Stepwise changes to a nanobody against a bacterial acylphosphatase

Target, bacterial acylphosphatase: MQDGPRTSLQARIQGRVQGVGFRFFVLREARGLGLTGTVANRPDGSVEVKAAGGREALEELLGRLRRGPTLSRVDHVEVQWDIPLPDMSEFTIEF

Starting nanobody, numbered sequentially along the chain: QVQLQESGGGLVQPGGSLRLSCAASGTTLSYYRNGWYRQAPGKERELVASILSSGYTSYAESVEGRFTISRDNVKNTLYLQMNSLKPEDTAMYYCRDYFSGSWGQGTQVTVSS

Structure prediction before any mutation:
Amino acid sequence: MQDGPRTSLQARIQGRVQGVGFRFFVLREARGLGLTGTVANRPDGSVEVKAAGGREALEELLGRLRRGPTLSRVDHVEVQWDIPLPDMSEFTIEF
Amino acid sequence: QVQLQESGGGLVQPGGSLRLSCAASGTTLSYYRNGWYRQAPGKERELVASILSSGYTSYAESVEGRFTISRDNVKNTLYLQMNSLKPEDTAMYYCRDYFSGSWGQGTQVTVSS
């Protein structure tokens, strides 16, 4: 059962996005949309999101990522669709 | 604290209809995905219907065309309209708020002659 065709994405979010609660924001939003995957800080200062689920839910997640949490400034979101991801049963933060 | 209270279950004959309700507090249902699940004795709990924050709905194949999920944002209440009920639909029905991962206590639906 899906909210549209099942697929996946990887997003890299650039801007003032580390140290502002971004990973917890992503965790909350992705779980609330019924998505699985991970979110991590990257050494270049970006946040990386890997998510799987229905296309409609993933598109909604992207809209929320482009806004970000209150203390963030999102300058750019690079997205790759249909990437291979391991089967995951939940959404988690990678440290 | 999120609380979910299901109601509307009961005993009906095959072909009958029921409308389940799930009143929510401590969360705003319209912001996240919500779902109805069911669990028959000896079986795993299964997703029956879900509704995304956008209003997009999805159904298990076994109920598609017979059940309709909806949400009343003013009452903060999730509904499941169940038509053309079959004995196979007999189960405890639960609503779930995906944000909190919370479940209601369930409401029994029994479809029997």
């Amino acid at each position: 059962m899906q909210d549209g065709p099942r697929t996946s994405l990887q997003a890299r979010i650039q801007g003032r996005v580390q140290g502002v609660g971004f990973r917890f924001f992503v965790l909350r939003e992705a779980r609330g949309l019924g998505l699985t995957g991970t979110v991590a800080n990257r050494p270049d200062g970006s946040v990386e999101v890997k998510a799987a689920g229905g296309r409609e839910a993933l598109e909604e997640l992207l809209g929320r990522l482009r806004r970000g949490p209150t203390l963030s400034r999102v300058d750019h979101v690079e997205v790759q669709w249909d990437i291979p991801l391991p089967d995951m049963s939940e959404f988690t933060i990678e440290f | 604290q999120v609380q979910l209270q299901e109601s509307g279950g009961g005993l009906v004959q095959p072909g009958g209809s029921l409308r389940l309700s799930c009143a929510a507090s401590g969360t705003t249902l319209s912001y996240y995905r919500n779902g109805w699940y069911r669990q028959a004795p000896g079986k795993e709990r299964e997703l029956v219907a879900s509704i995304l924050s956008s209003g997009y709905t999805s159904y298990a194949e076994s109920v598609e065309g017979r059940f309709t999920i909806s949400r009343d944002n003013v009452k903060n209440t999730l509904y499941l309209q169940m038509n053309s009920l079959k004995p196979e639909d007999t189960a405890m029905y639960y609503c779930r708020d995906y944000f909190s991962g919370s479940w209601g206590q369930g409401t029994q639906v029994t479809v029997s002659s």

All structures and binding changes described here came from computational prediction, and none was observed in an experiment.

Step 1 changed the nanobody from T to I at position 28 in CDR1 and F to Y at position 99 in CDR3. The result was predicted to bind more tightly and became the incumbent, the design to beat. Neither residue at 28 made steady contact, and Y99 lay against target R28 as F99 had. Binder Y31 gained packing with target E29, but which change helped was unclear.

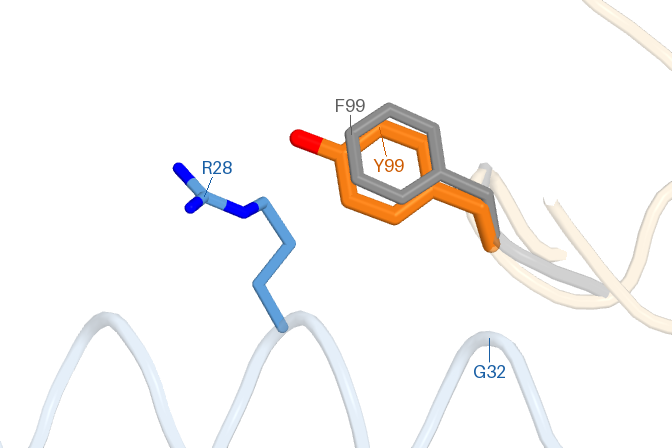
F to Y at position 99 near target R28 and G32, with the old side chain gray, the new one orange and target residues blue. In every panel, a dashed line is a polar contact in that particular model; the discussion ignores those that don't recur across predictions.

Step 2 changed Y to H at position 32, S to Y at 50 and Y to D at 59. Predicted binding was much weaker, and the incumbent stayed. Binder Y32 had rested on target G32, while CDR2 residues S50 and Y59 had only grazed target M1. The variant had no reliable binding pose, so its contacts could not be compared.

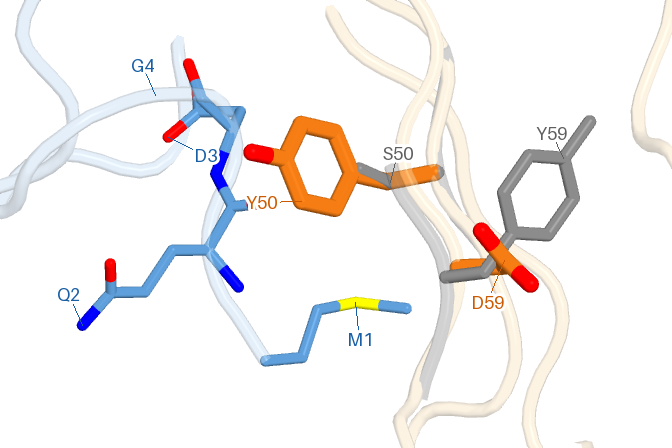
S to Y at position 50 and Y to D at 59, overlaid on the earlier pose near target M1, Q2, D3 and G4.

Step 3 changed Y to G at position 32, Y to F at 98 and Y to F at 99. This design was predicted to bind much more tightly and took over as incumbent. The new glycine gave up most of the contact with target G32, while binder F99 now covered that residue as well as target R28. Binder F98 kept the packing on target G32 and G34. Removing the ring at 32 may have let CDR3 settle closer, though no change was tested separately.

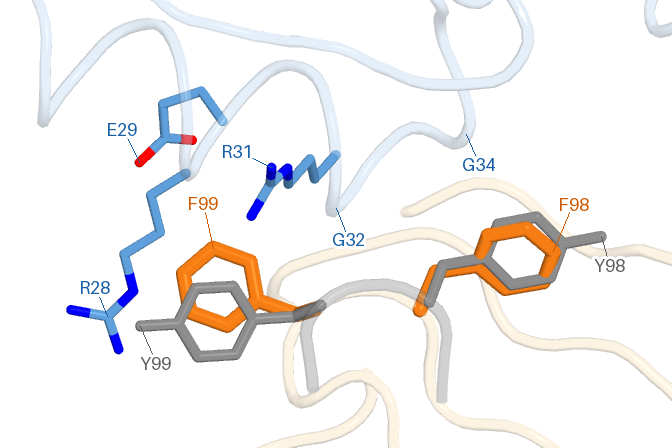
Y to F at positions 98 and 99, near target R28, G32 and G34.

Step 4 changed R to A at position 33, S to T at 54 and S to W at 100. The variant was predicted to bind much more weakly and was dropped. No dependable pose emerged. Binder R33 had formed a salt bridge with target D3 and hydrogen-bonded to the backbone at target G32 and L33, whereas S54 and S100 had made little or no contact. Losing the positive charge was a plausible cause.

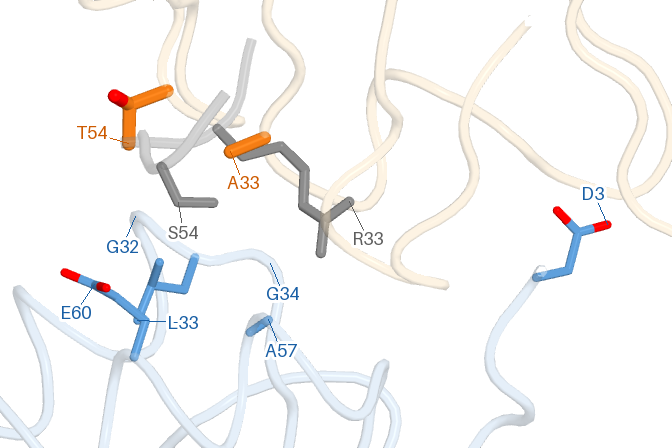
R to A at position 33 and S to T at 54, with target D3, G32, L33 and E60.

Step 5 changed F to S at position 98 and F to N at 99. Much weaker binding was predicted, so neither was kept. The two rings had covered target R28, G32 and G34. Glycine leaves the backbone exposed for a flat ring to rest on, and small polar side chains probably could not replace that cover; the model found no convincing pose.

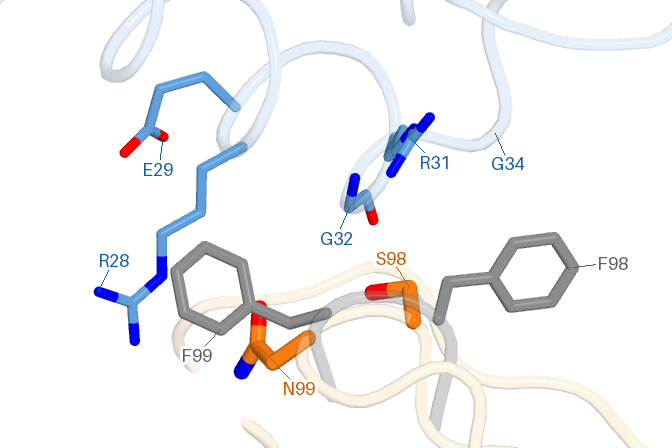
F to S at position 98 and F to N at 99, overlaid on the earlier pose near target R28, G32 and G34.

Step 6 changed S to F at position 50 and Y to N at 56, both in CDR2. The pair was predicted to bind much more weakly and was discarded. Binder S50 had sat at the edge of target M1, and Y56 had packed against target D3 and E56. Added bulk at 50 or the lost ring at 56 could explain why the pose became uncertain.

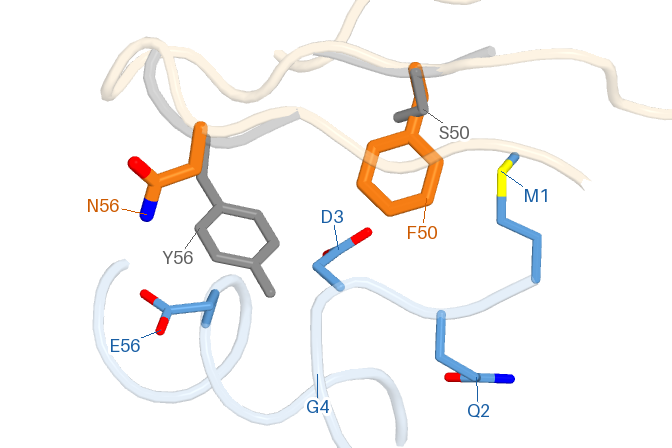
S to F at position 50 and Y to N at 56, overlaid on the earlier pose near target M1, D3 and E56.

Step 7 changed Y to L at position 31, Y to L at 59 and F to Y at 98. Predicted to bind more tightly, this became the incumbent. All three positions kept their contacts, including the hydrogen bond from the backbone of binder residue 31 to target R64, which needs no particular side chain. Elsewhere, binder R33 gained packing on target D3, and binder L52 on target E60, suggesting a slightly closer fit that could not be assigned to one change.

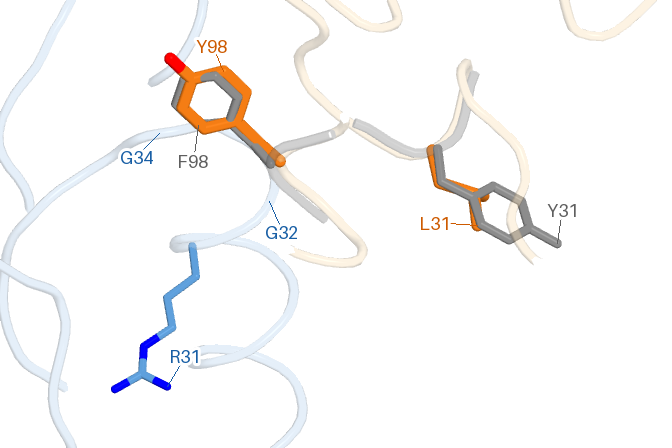
F to Y at position 98 and Y to L at 31, with target R31, G32 and G34.

Step 8 changed R to A at position 33 and S to R at 58. The prediction was for much weaker binding, and the incumbent stood. Alanine could not reproduce the salt bridge to target D3. Arginine replaced a small serine that had touched target M1 and hydrogen-bonded to the backbone of target Q2. Either change might account for the lack of a credible pose.

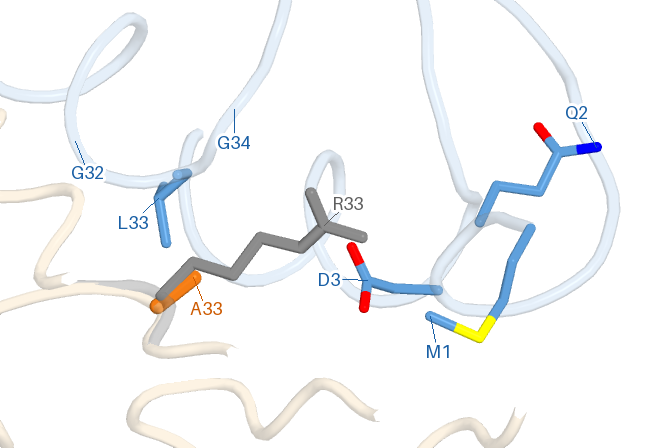
R to A at position 33, overlaid on the earlier pose near target D3, G32 and L33.

Step 9 changed only G to S at position 32. It was predicted to bind much more weakly and was rejected. The binder glycine had only brushed target G32, so the contacts did not explain why no reliable pose remained. Tyrosine had been accommodated here earlier, which argued against a simple size limit. The incumbent's loop may have relied on glycine's backbone freedom.

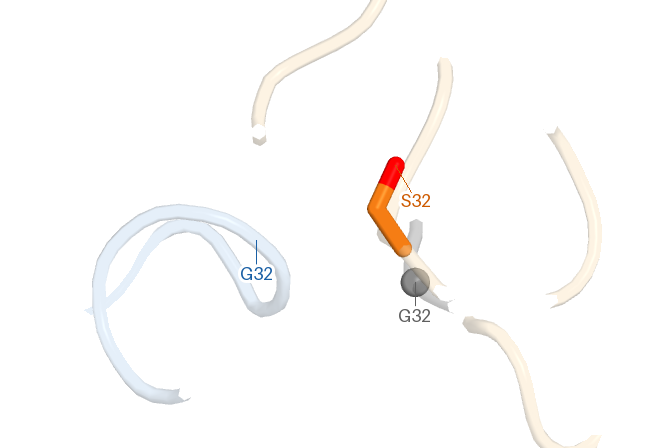
G to S at position 32 of the binder, beside target G32.

Step 10 changed R to K at position 33, S to R at 53 and F to V at 99. Modelled binding was much weaker, and the changes were not kept. The variant could not be placed with confidence. Lysine preserved the charge facing target D3, but arginine at 53 put a positive charge where serine had hydrogen-bonded to target R64, and valine removed the ring lying on target R28 and G32.

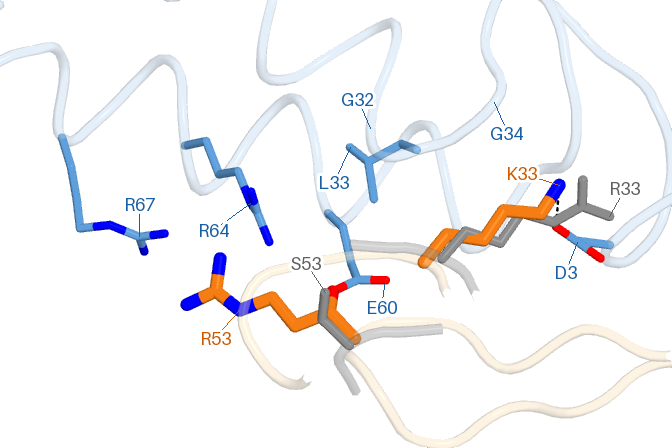
R to K at position 33 and S to R at 53, with target D3, L33, E60 and R64.

Step 11 changed G to L at position 101 in CDR3. This was predicted to bind more weakly, leaving the incumbent in place. Neither residue touched the target steadily, yet binder R33 lost its packing on target D3. The effect was presumably indirect, perhaps through the shape of the loop.

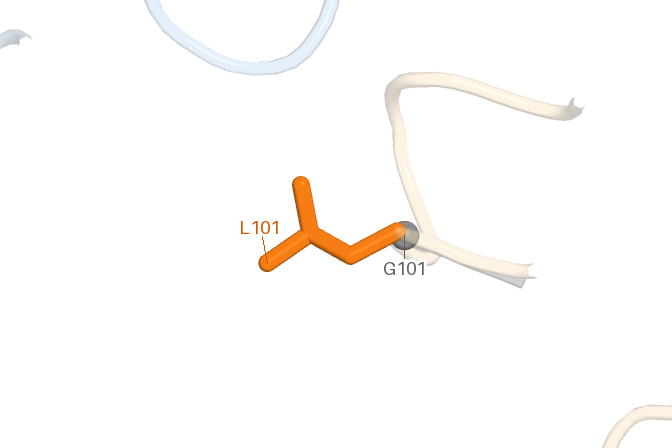
G to L at position 101, with no target residue close enough to be drawn.

Step 12 changed S to M at position 58. The variant was expected to bind much more weakly and was set aside. With this change alone, the pose was no longer trustworthy. Serine had fitted against target M1 and hydrogen-bonded to the backbone of target Q2, so the site appeared to suit a short hydroxyl side chain better than a long hydrophobic one.

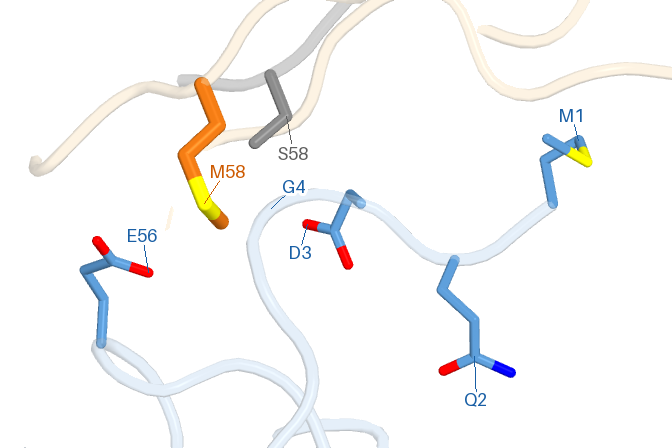
S to M at position 58, near target M1, Q2 and D3.

Step 13 changed S to W at position 53, L to F at 59 and Y to V at 98. Binding was predicted to be much weaker, and the incumbent remained. No clear pose was found. Tryptophan replaced the small hydrogen-bond partner of target R64, and valine took the ring off target G32 and G34. Position 59, which had only skimmed target M1 and had held a ring before, seemed a less likely cause.

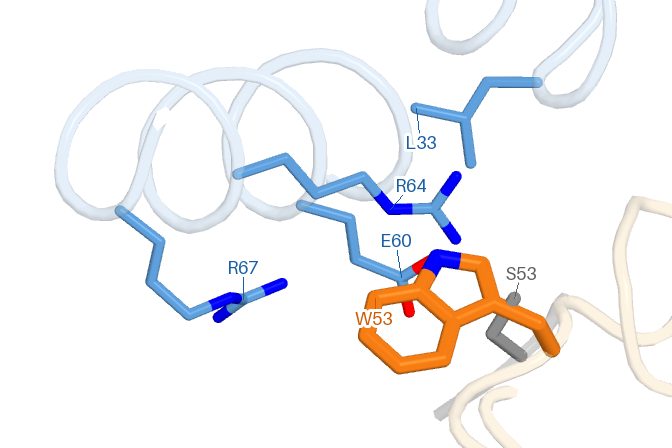
S to W at position 53, near target E60, R64 and R67.

Step 14 changed L to F at position 52, Y to L at 56 and S to D at 58. This combination was predicted to bind much more weakly and went no further. Binder L52 had nestled among target D3, E56, A57 and E60, with binder Y56 against target D3, G4 and E56. Reshaping both, while adding a negative charge near target D3, may have been why no firm pose appeared.

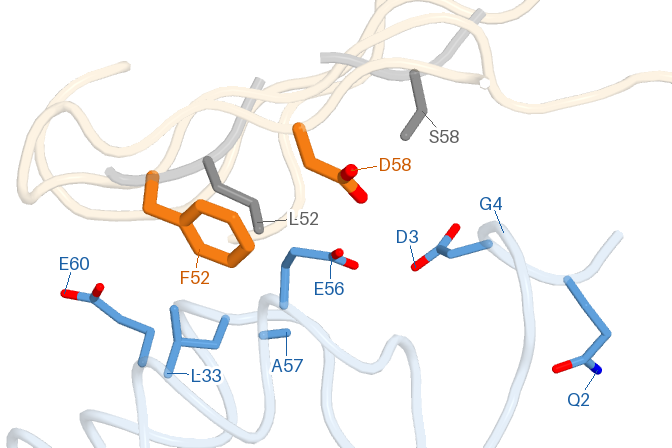
L to F at position 52 and S to D at 58, with target Q2, D3, E56, A57 and E60.

Step 15 changed R to K at position 33 on its own. The design was predicted to bind more tightly and became the incumbent. Lysine kept the salt bridge to target D3, the packing on target D3 and L33, and the backbone hydrogen bond with target G32. The contacts did not explain the gain, though the slimmer side chain may have fitted more easily. The result pointed to the changes at 53 or 99 as the trouble in step 10.

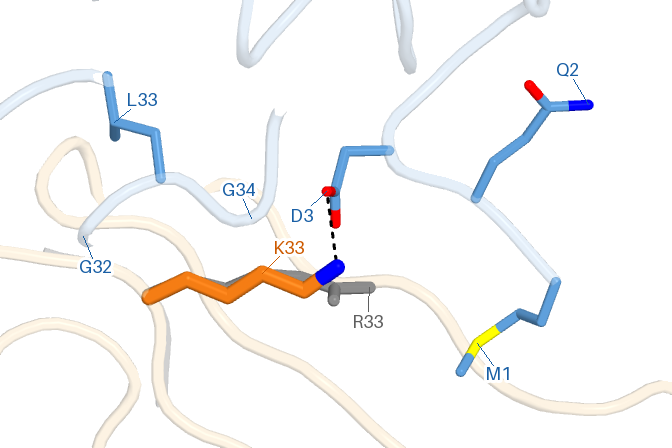
R to K at position 33, with target D3, G32 and L33.

Step 16 changed Y to N at position 56 and Y to F at 98. Much weaker binding was predicted, and the incumbent was retained. Binder N56 touched and hydrogen-bonded to target E56 but no longer covered target D3 and G4. Binder L52 also lost its packing on target A57 and E60, and binder S54 its backbone hydrogen bond to E60. Since F98 kept the contacts with target G32 and G34, the missing ring at 56 was the likelier cause.

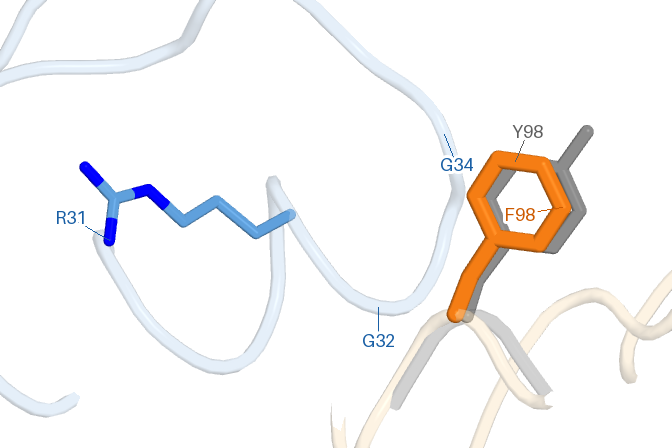
Y to F at position 98, near target R31, G32 and G34.

Step 17 changed L to Y at position 31, Y to F at 56 and Y to K at 98. The variant was predicted to bind much more weakly and was not adopted. Its pose was unresolved. Tyrosine at 31 had earlier supported the same backbone bond to target R64, so suspicion fell on the hydroxyl lost near target D3, G4 and E56, or the ring lost from target G32 and G34.

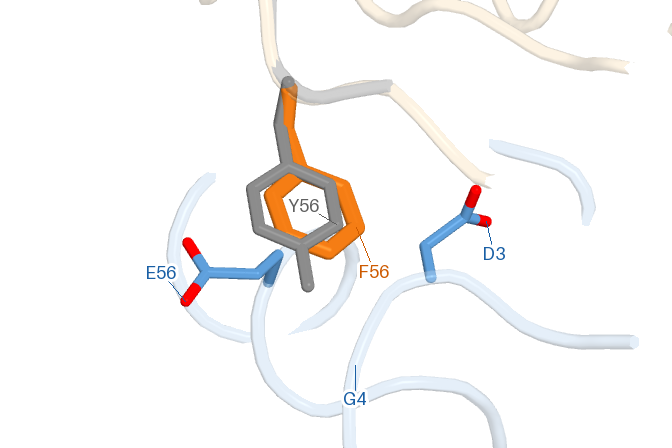
Y to F at position 56, overlaid on the earlier pose near target D3, G4 and E56.

Step 18 changed L to H at position 52 and S to K at 58. Predicted binding weakened greatly, and both were dropped. Histidine put a polar ring where leucine had packed on target A57 and its acidic neighbours, and lysine was far longer than the serine beside target M1 and Q2. No reliable pose survived to separate their effects.

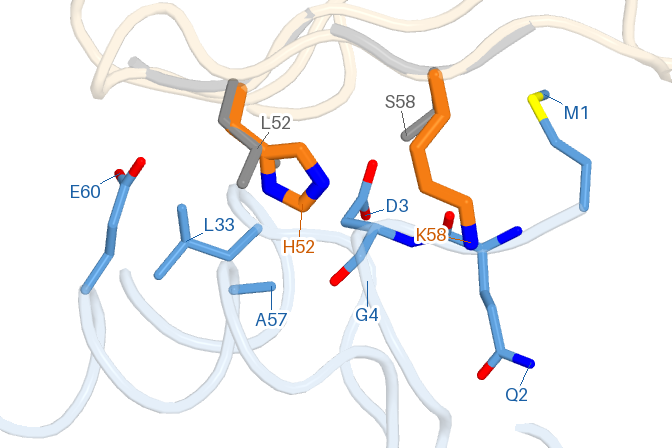
L to H at position 52 and S to K at 58, overlaid on the earlier pose near target M1, Q2, A57 and E60.

Step 19 changed S to L at position 50. It was predicted to bind much more weakly, so the incumbent held. In that incumbent, binder S50 hydrogen-bonded to target D3. Leucine could not make that bond and probably crowded the site, which would fit the uncertain pose here and with tyrosine and phenylalanine earlier.

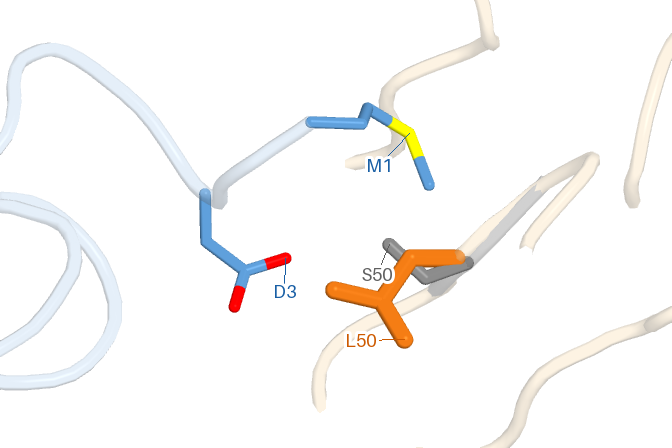
S to L at position 50, overlaid on the earlier pose near target M1 and D3.

The best design was the one from step 15, with a confidently modelled interface and predicted binding much tighter than at the start. It differed from the starting nanobody by I28, L31, G32, K33 and L59.

Final nanobody: QVQLQESGGGLVQPGGSLRLSCAASGTILSLGKNGWYRQAPGKERELVASILSSGYTSLAESVEGRFTISRDNVKNTLYLQMNSLKPEDTAMYYCRDYFSGSWGQGTQVTVSS

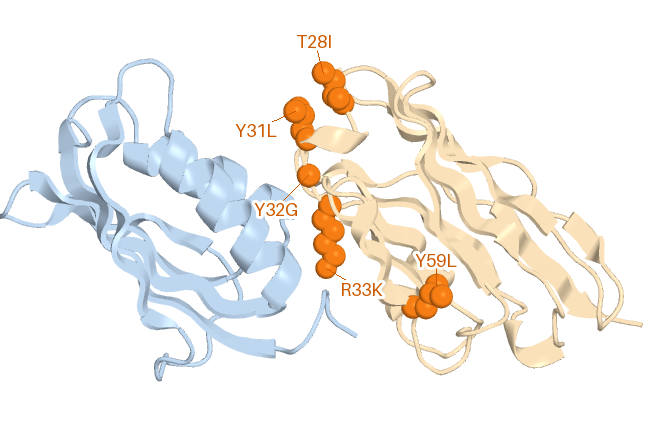
The final complex, with the target pale blue, the binder pale orange and the side chains that differ from the start as orange spheres.

Overall, the predictions favored a positive charge at binder position 33 to pair with target D3, with lysine ahead of arginine. Around the target's N-terminus they favored small hydrogen-bonding serines at binder positions 50 and 58, while framework L47 packed on target M1. Binder L52 and Y56 supplied the packing between target D3 and the helix bearing E56, A57 and E60. On that helix, binder S54 hydrogen-bonded to E60, and binder S53 and the backbone of L31 to R64. Aromatic rings at binder positions 98 and 99 covered target R28, G32 and G34.

The clearest things to avoid, each tested alone, were leucine at binder position 50, methionine at 58, serine in place of glycine at 32 and, less severely, leucine in place of glycine at 101. Combined changes also argued, with less certainty, against removing the charge at 33, enlarging S53, replacing L52 or Y56, or losing the rings at 98 and 99.